Student: The target is an archaeal RidA family protein: MKKEAVKTGPAPLGLPFSPAVRFGELLFVSGQGPIDKSGKVILGDITTQTKATLENLKRILEAAGSNMDCVLQTTVYLRDLAEYSGMNEAYSSFFHDPKPARTTVQAGNLLFGMKVEVQGIAYVPEKQKQ

The starting binder is a nanobody: QVQLVESGGGMVQPGGSLRLSCAASGFTFENFYMSWVRRAPGKGPEWVSTIYGLFGLINYADSVKGRFTISRDNAKNTLYLQMNSLKPEDTALYYCAAELMGYGYYHWGQGTQVTVSS

Here is the predicted structure of the unmutated complex.
Amino acid sequence: MKKEAVKTGPAPLGLPFSPAVRFGELLFVSGQGPIDKSGKVILGDITTQTKATLENLKRILEAAGSNMDCVLQTTVYLRDLAEYSGMNEAYSSFFHDPKPARTTVQAGNLLFGMKVEVQGIAYVPEKQKQ
Amino acid sequence: QVQLVESGGGMVQPGGSLRLSCAASGFTFENFYMSWVRRAPGKGPEWVSTIYGLFGLINYADSVKGRFTISRDNAKNTLYLQMNSLKPEDTALYYCAAELMGYGYYHWGQGTQVTVSS
């Protein structure tokens, strides 16, 4: 069993990391932030940015044959822990029971002035292979 | 509408030089990893070089180190590849590619042909 990068284009591009890596049933997703497909930061409060961030996580998971219900663990990086409650408000609507395990920490800084970044570990359901 | 348009390909003798350009539009150019990828006749795609201008990250495939130089001009939304000391094995269709910081958004150009022959 070997790790495989999730294919998001016709060729590897020599990036220093992969958008997501699969190993067996497990899927490891790089940190996602509130950035749109054109590379523009989605401006707004923590609630707006958390929703945008989790929509990006959802998109990567679905491209890899997974989904938000398959998420096992999230790590939430906040630029300011004072915004923890607003993050939770948006976050809670993305997951059903049982909820993923979670760590939340304050980052010293995030790229482009983002308020939040989230990485995830998920599984890929096997029923589409059968 | 995202566009990546390569130019500057052509025929050149071994040891010669070419400069490729890629004009980009429709996205926030400076936030994307920009790459050159080449496809030789009968071969699969081969990564050549990547540049991310925000943090100065540049990397090259071993086969081109010391001969090729990638650069970008964010004011002109243009990616460049200076190719020196060209060899017949550099013959390929060269593509410009862009990827958004590991977010899985990829864009590709149509390619420009480079032919190195005696």

How does it sit?

Tutor: Numbering each chain sequentially, binder Ser35, Trp47 and Thr50 hydrogen-bond to the backbone of target Leu13. CDR1 touches target Leu15 to Phe17, Ser38 and Gly39, while CDR3 spans target Thr8, Ile35 and Arg59. All structures and outcomes here come from comparing computed models, not from measurement.

Student: The first step swaps binder threonine 28 to valine, glycine 102 to alanine and tyrosine 105 to phenylalanine. Thr28 hydrogen-bonds to target Ser38, Gly102 grazes target Phe17, and Tyr105 hydrogen-bonds to target Arg59. True or false: this favors predicted binding.

Tutor: True, and it becomes the running best. Val28 keeps a backbone bond to target Ser38, Ala102 rests against target Phe17 and bonds through its backbone to Gln32, and Phe105 lies against target Asp36, Lys37 and Arg59. Added packing may outweigh the lost hydroxyl bonds, though no swap is isolated.

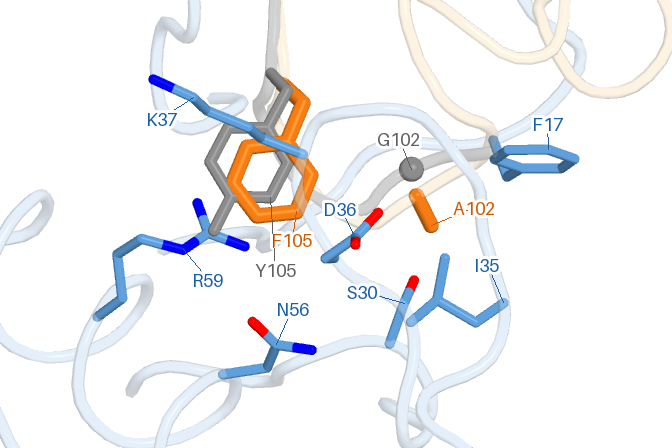
Tyrosine 105 to phenylalanine and glycine 102 to alanine, old side chains gray and new orange, with target residues including Phe17 and Arg59 in blue. Only one of the repeated predictions is pictured each time, with dashes for its possible hydrogen bonds; the discussion ignores those that don't recur across predictions.

Student: What's the predicted effect of phenylalanine 55 to alanine, leucine 100 to asparagine and phenylalanine 105 to tyrosine? Phe55 grazes target Leu111, Leu100 touches target Ile35 and Gly39, and Phe105 meets target Arg59.

Tutor: Negative, strongly. The model cannot place this binder reliably, so no contacts explain it. Losing the hydrophobic leucine is one possibility.

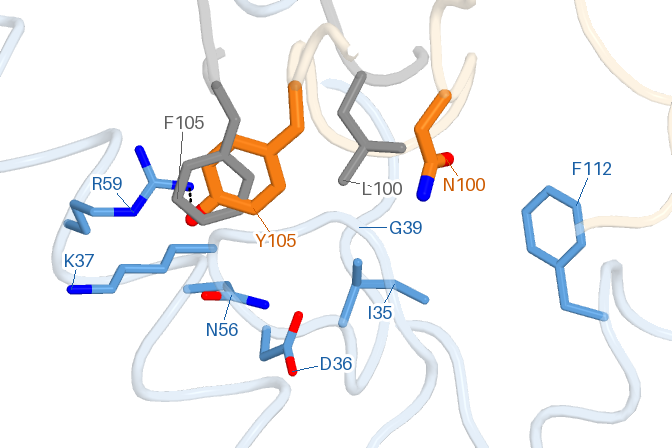
Phenylalanine 105 to tyrosine and leucine 100 to asparagine, near target Ile35 and Arg59.

Student: Do serine 35 to isoleucine and phenylalanine 55 to tyrosine push modelled affinity up or down? Ser35 bonds to target Leu13, and Phe55 skims target Leu111.

Tutor: Down. Tyr55 stays peripheral, while Ile35 touches target Leu13 but has no hydroxyl for its backbone, which is probably the cost.

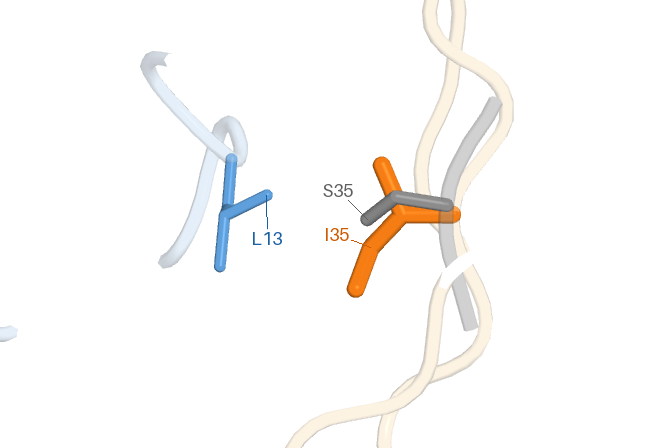
Serine 35 to isoleucine, beside target Leu13.

Student: Binder Tyr106 covers target Thr8 to Pro10 and Leu13, and bonds to the Ala11 backbone. Is tyrosine 106 to isoleucine predicted to outperform the running best?

Tutor: No, it underperforms. Ile106 retains only target Thr8 and Leu13, suggesting that this loop suits a broad ring with a hydroxyl.

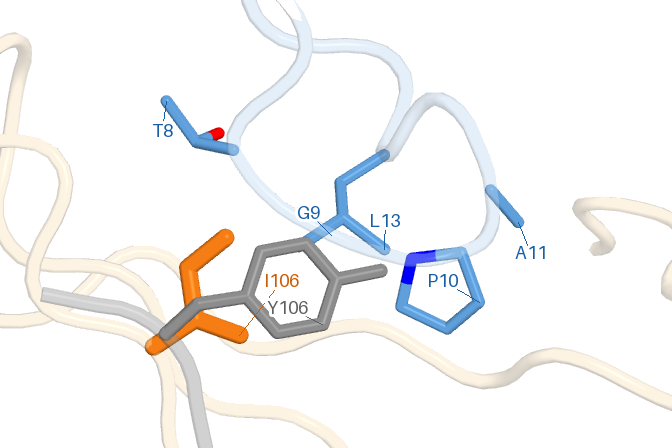
Tyrosine 106 to isoleucine, with target Thr8 to Ala11 and Leu13.

Student: Binder Leu57 rests on target Pro16. Would leucine 57 to tyrosine make a stronger or weaker binder?

Tutor: Stronger, by prediction, and it is carried forward. Tyr57 keeps that contact and adds a hydrogen bond to the backbone of target Gly14, the likely source of the gain.

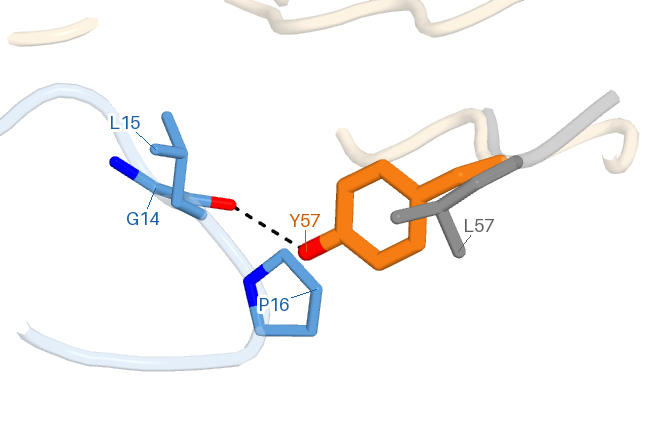
Leucine 57 to tyrosine, beside target Gly14, Leu15 and Pro16.

Student: Is modelled binding better with glycine 26 to tyrosine, glutamate 99 to lysine and tyrosine 103 to tryptophan? Gly26 grazes target Ser38, Glu99 bonds to target Thr8, and Tyr103 contacts target Gln32, Ile35 and Met114.

Tutor: No, far worse. Tyr26 remains marginal, Lys99 still bonds to target Thr8, and Trp103 gains contacts but loses a backbone bond to target Arg59. The contacts don't readily explain so large a drop.

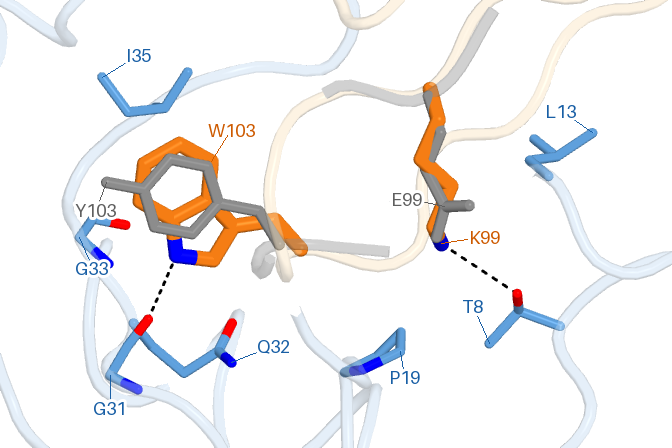
Tyrosine 103 to tryptophan and glutamate 99 to lysine, near target Thr8, Gln32 and Ile35.

Student: Binder Tyr33 lies across target Leu15, Pro16 and Phe17. True or false: tyrosine 33 to valine would favor binding.

Tutor: False; it is predicted to disfavor binding greatly. Val33 reaches only target Leu15, and binder Tyr57 loses its hold on target Gly14 and Pro16. The ring probably both covers this loop and supports neighboring contacts.

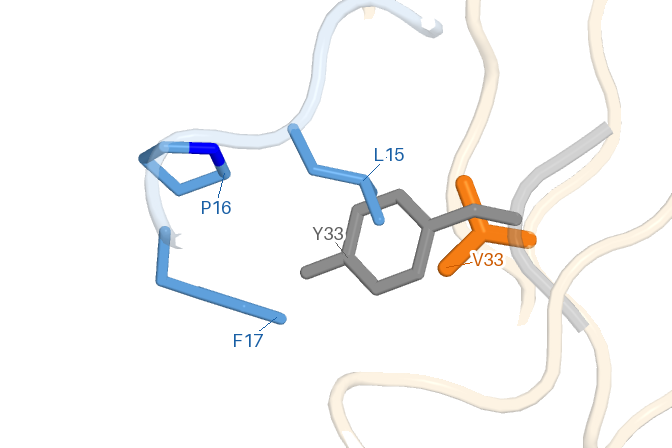
Tyrosine 33 to valine, against target Leu15, Pro16 and Phe17.

Student: What's the computed effect of tyrosine 57 to isoleucine with tyrosine 103 to asparagine? Tyr57 holds target Gly14 and Pro16; Tyr103 meets target Gln32, Ile35 and Met114.

Tutor: Sharply negative. Ile57 makes no lasting contact, and Asn103 keeps only its backbone bond to target Arg59. Both seem too short to replace the rings.

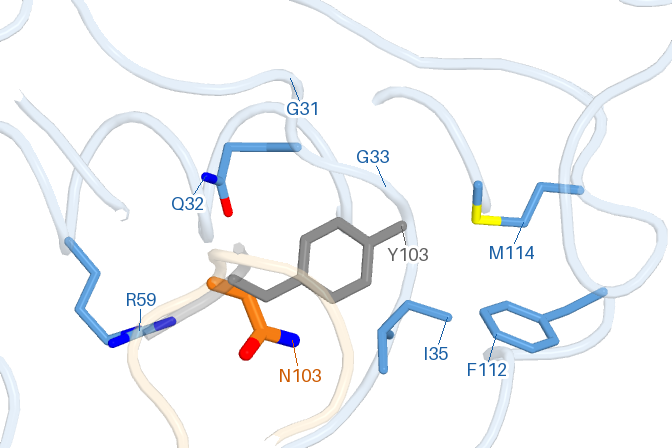
Tyrosine 103 to asparagine, near target Gln32, Ile35 and Met114.

Student: Binder Glu99 bonds to target Thr8 and touches Leu15. Does glutamate 99 to leucine move expected affinity up or down?

Tutor: Down. Leu99 nestles against target Leu13 and Leu15, but hydrophobic contact apparently doesn't repay the lost hydrogen bond.

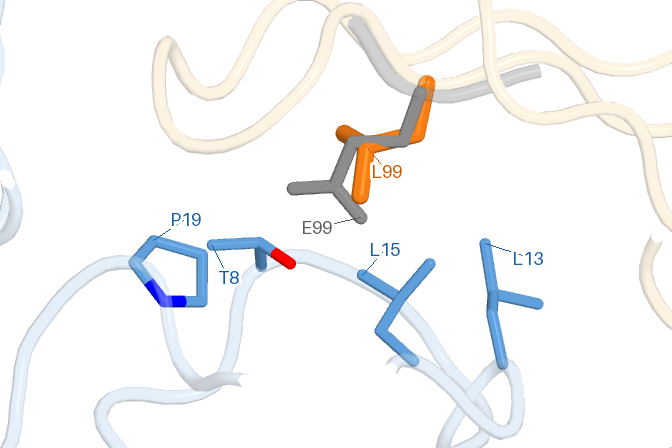
Glutamate 99 to leucine, with target Thr8, Leu13 and Leu15.

Student: Take leucine 100 to isoleucine, alanine 102 to aspartate and phenylalanine 105 to methionine. Leu100 touches target Ile35, Ala102 target Phe17, and Phe105 target Asp36, Lys37, Asn56 and Arg59. Does this outperform the running best?

Tutor: No, it is predicted to underperform badly. Ile100 keeps its contacts, but Asp102 loses the bond to target Gln32, and Met105 loses target Asn56 and Arg59. Placing a charge against target Phe17 may also hurt.

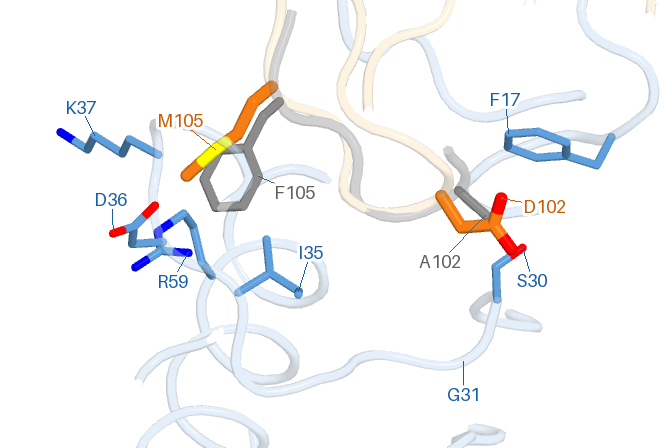
Phenylalanine 105 to methionine and alanine 102 to aspartate, near target Phe17, Lys37 and Arg59.

Student: Stronger or weaker with tyrosine 33 to isoleucine, alanine 97 to methionine and alanine 102 to tryptophan? Tyr33 covers target Leu15 to Phe17, and the alanines touch target Leu13 and Phe17, respectively.

Tutor: Much weaker in the model. Ile33 keeps only target Leu15, Met97 meets target Pro10 instead, and Trp102 leaves target Phe17 for the area around Ile35 and Phe112. The lost ring and added bulk could each contribute.

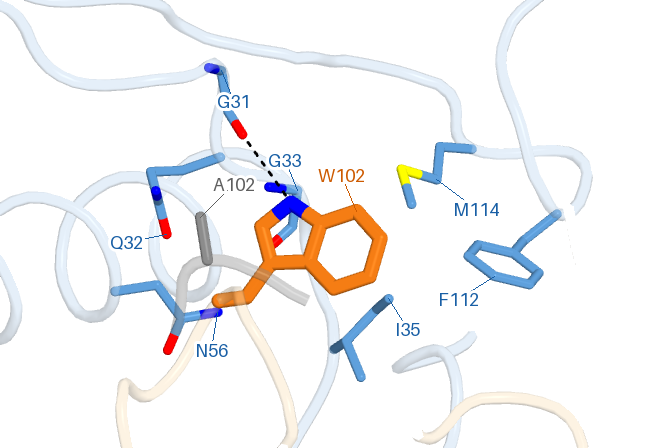
Alanine 102 to tryptophan near target Gln32, Ile35 and Phe112, with the old binder laid onto the new pose.

Student: Does predicted binding improve with phenylalanine 32 to aspartate, tyrosine 103 to asparagine and tyrosine 106 to asparagine? Those rings sit around target Ser38, Ile35 and Pro10, respectively.

Tutor: No, it worsens. Asp32 loses contact, Asn103 keeps just its backbone bond, and Asn106 touches only target Leu13. Binder Val28 also loses its bond to target Ser38. Reduced aromatic packing is a plausible cause.

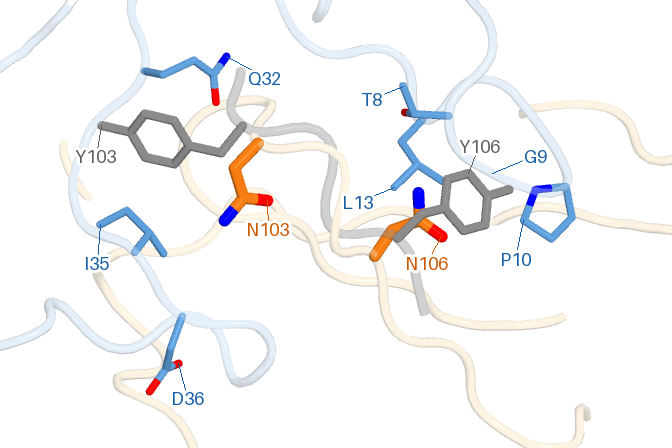
Tyrosines 103 and 106 to asparagine, near target Pro10, Leu13 and Ile35.

Student: Binder Phe27 touches target Ser38, while binder Gly53 has no stable contact. True or false: phenylalanine 27 to leucine with glycine 53 to serine favors modelled binding.

Tutor: True, and both join the running best. Leu27 still touches target Ser38, as binder Val2 now does, and Ser53 finds no stable partner. These contacts explain little, and neither swap can take sole credit.

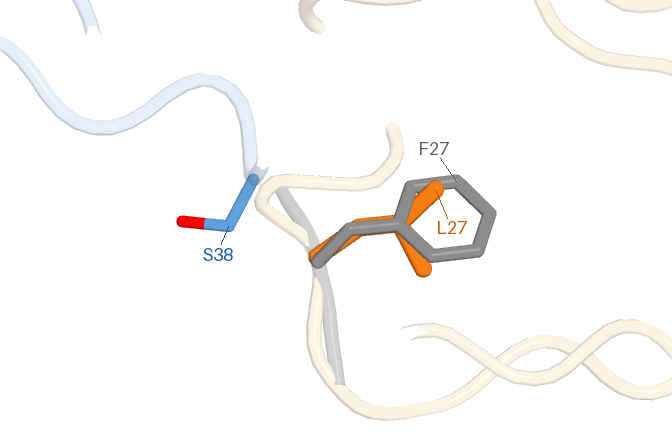
Phenylalanine 27 to leucine, beside target Ser38.

Student: What's the predicted effect of alanine 97 to tyrosine and alanine 98 to aspartate? The first rests on target Leu13, and the second just brushes it.

Tutor: Very negative. Tyr97 still touches target Leu13 and Asp98 holds nothing, while binder Ser35 and Trp47 lose their bonds to that leucine's backbone. Bulk or charge here may displace the target loop.

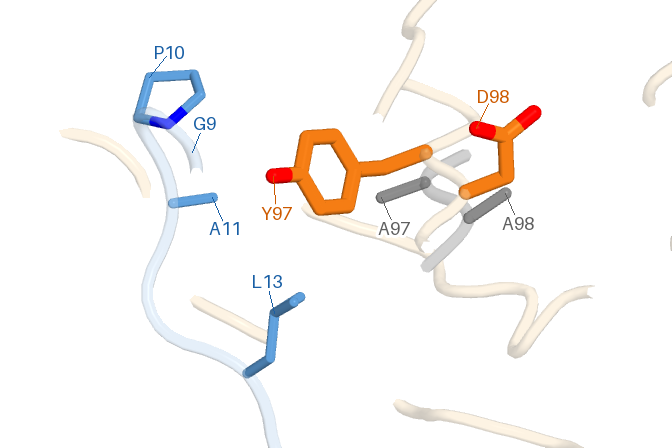
Alanine 97 to tyrosine and alanine 98 to aspartate, near target Pro10, Ala11 and Leu13.

Student: Does computed affinity go up or down with phenylalanine 32 to histidine, serine 35 to lysine and methionine 101 to aspartate? Phe32 touches target Ser38 and Gly39, Ser35 bonds to target Leu13, and Met101 meets target Phe112.

Tutor: Far down. His32 keeps only target Ser38, Lys35 loses target Leu13, and Asp101 trades target Phe112 for Phe17. Charges probably suit these hydrophobic surroundings poorly.

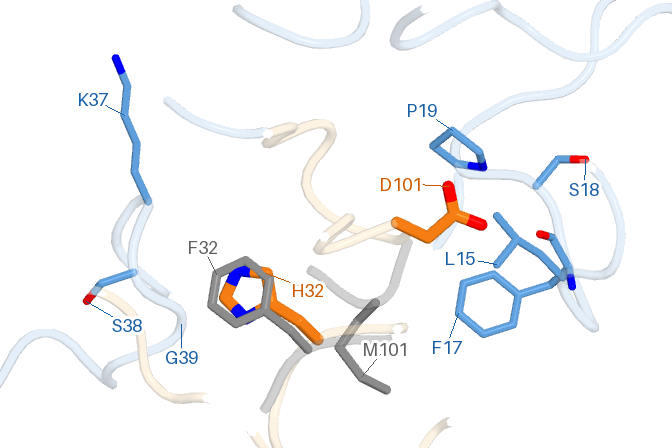
Methionine 101 to aspartate and phenylalanine 32 to histidine near target Phe17 and Ser38, with the old binder laid onto the new pose.

Student: Would tyrosine 33 to methionine, tyrosine 57 to valine and phenylalanine 105 to tryptophan outperform the running best? The tyrosines cover target Gly14 to Phe17, and Phe105 reaches target Asn56 and Arg59.

Tutor: No, predicted binding falls far short. Met33 keeps only target Leu15, Val57 loses contact, and Trp105 misses target Asn56. Bonds from binder Ser35 and Trp47 also vanish, suggesting a looser grip along the target's Leu13 loop.

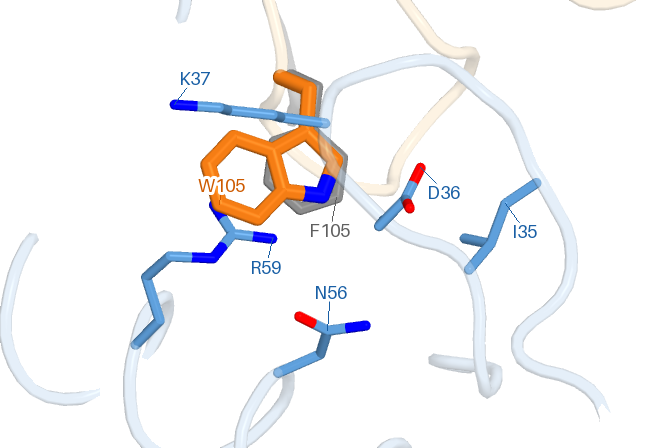
Phenylalanine 105 to tryptophan, with target Asp36, Lys37, Asn56 and Arg59.

Student: Would you expect a stronger or weaker binder from tyrosine 52 to asparagine, phenylalanine 105 to arginine and tyrosine 106 to proline? Tyr52 grazes target Phe112, Phe105 lies against target Arg59, and Tyr106 covers target Thr8 to Ala11 and Leu13.

Tutor: Far weaker, as modelled. Asn52 has no stable contact, Pro106 keeps only target Thr8 and Leu13, and Arg105 sits close to target Arg59, where the positive charges probably repel.

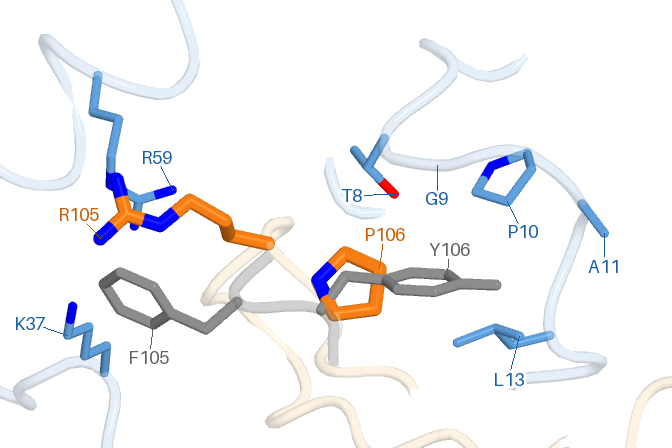
Tyrosine 106 to proline and phenylalanine 105 to arginine, near target Thr8, Leu13 and Arg59.

Student: Is predicted binding better with leucine 27 to phenylalanine, valine 28 to isoleucine and tyrosine 52 to phenylalanine? Leu27 touches target Ser38, Val28 spans target Ser38 to Lys40, and Tyr52 skims target Phe112.

Tutor: No, about the same, so the running best stands. Phe27 and Ile28 keep those contacts, and Phe52 has no steady partner. These edge positions seem to tolerate similar side chains, though opposing effects could cancel.

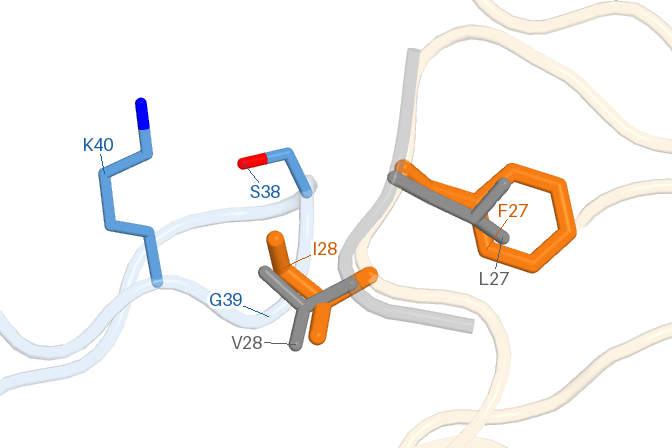
Valine 28 to isoleucine and leucine 27 to phenylalanine, beside target Ser38, Gly39 and Lys40.

Student: Which design is best overall?

Tutor: The one carrying Leu27, Val28, Ser53, Tyr57, Ala102 and Phe105: QVQLVESGGGMVQPGGSLRLSCAASGLVFENFYMSWVRRAPGKGPEWVSTIYSLFGYINYADSVKGRFTISRDNAKNTLYLQMNSLKPEDTALYYCAAELMAYGFYHWGQGTQVTVSS

It is predicted to bind far better than the start, with a confidently modelled interface.

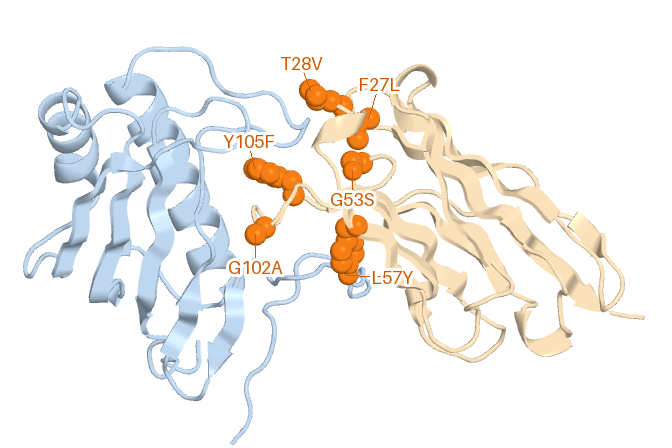
The final complex, target pale blue and binder pale orange, with side chains that differ from the start as orange spheres.

Student: So what does this target want from a binder?

Tutor: The predictions favor a close grip on the target loop from Thr8 to Phe17. Binder Ser35, Trp47, Thr50 and Tyr57 hydrogen-bond to its backbone, Glu99 supplies a polar partner for target Thr8, and binder Tyr33 and Tyr106 cover the loop with their rings. Small alanines appear to suit binder positions 97 and 102.

Around target Ile35, Arg59 and Phe112, they favor hydrophobic binder Leu100 and Met101 and aromatic Tyr103 and Phe105, although that evidence comes from combined swaps. Single swaps speak most clearly for tyrosine at 33, 57 and 106 and glutamate at 99. The predictions disfavor shrinking those rings and, less certainly, crowding target Leu13, putting charges against hydrophobic patches, or bringing a positive side chain near target Arg59.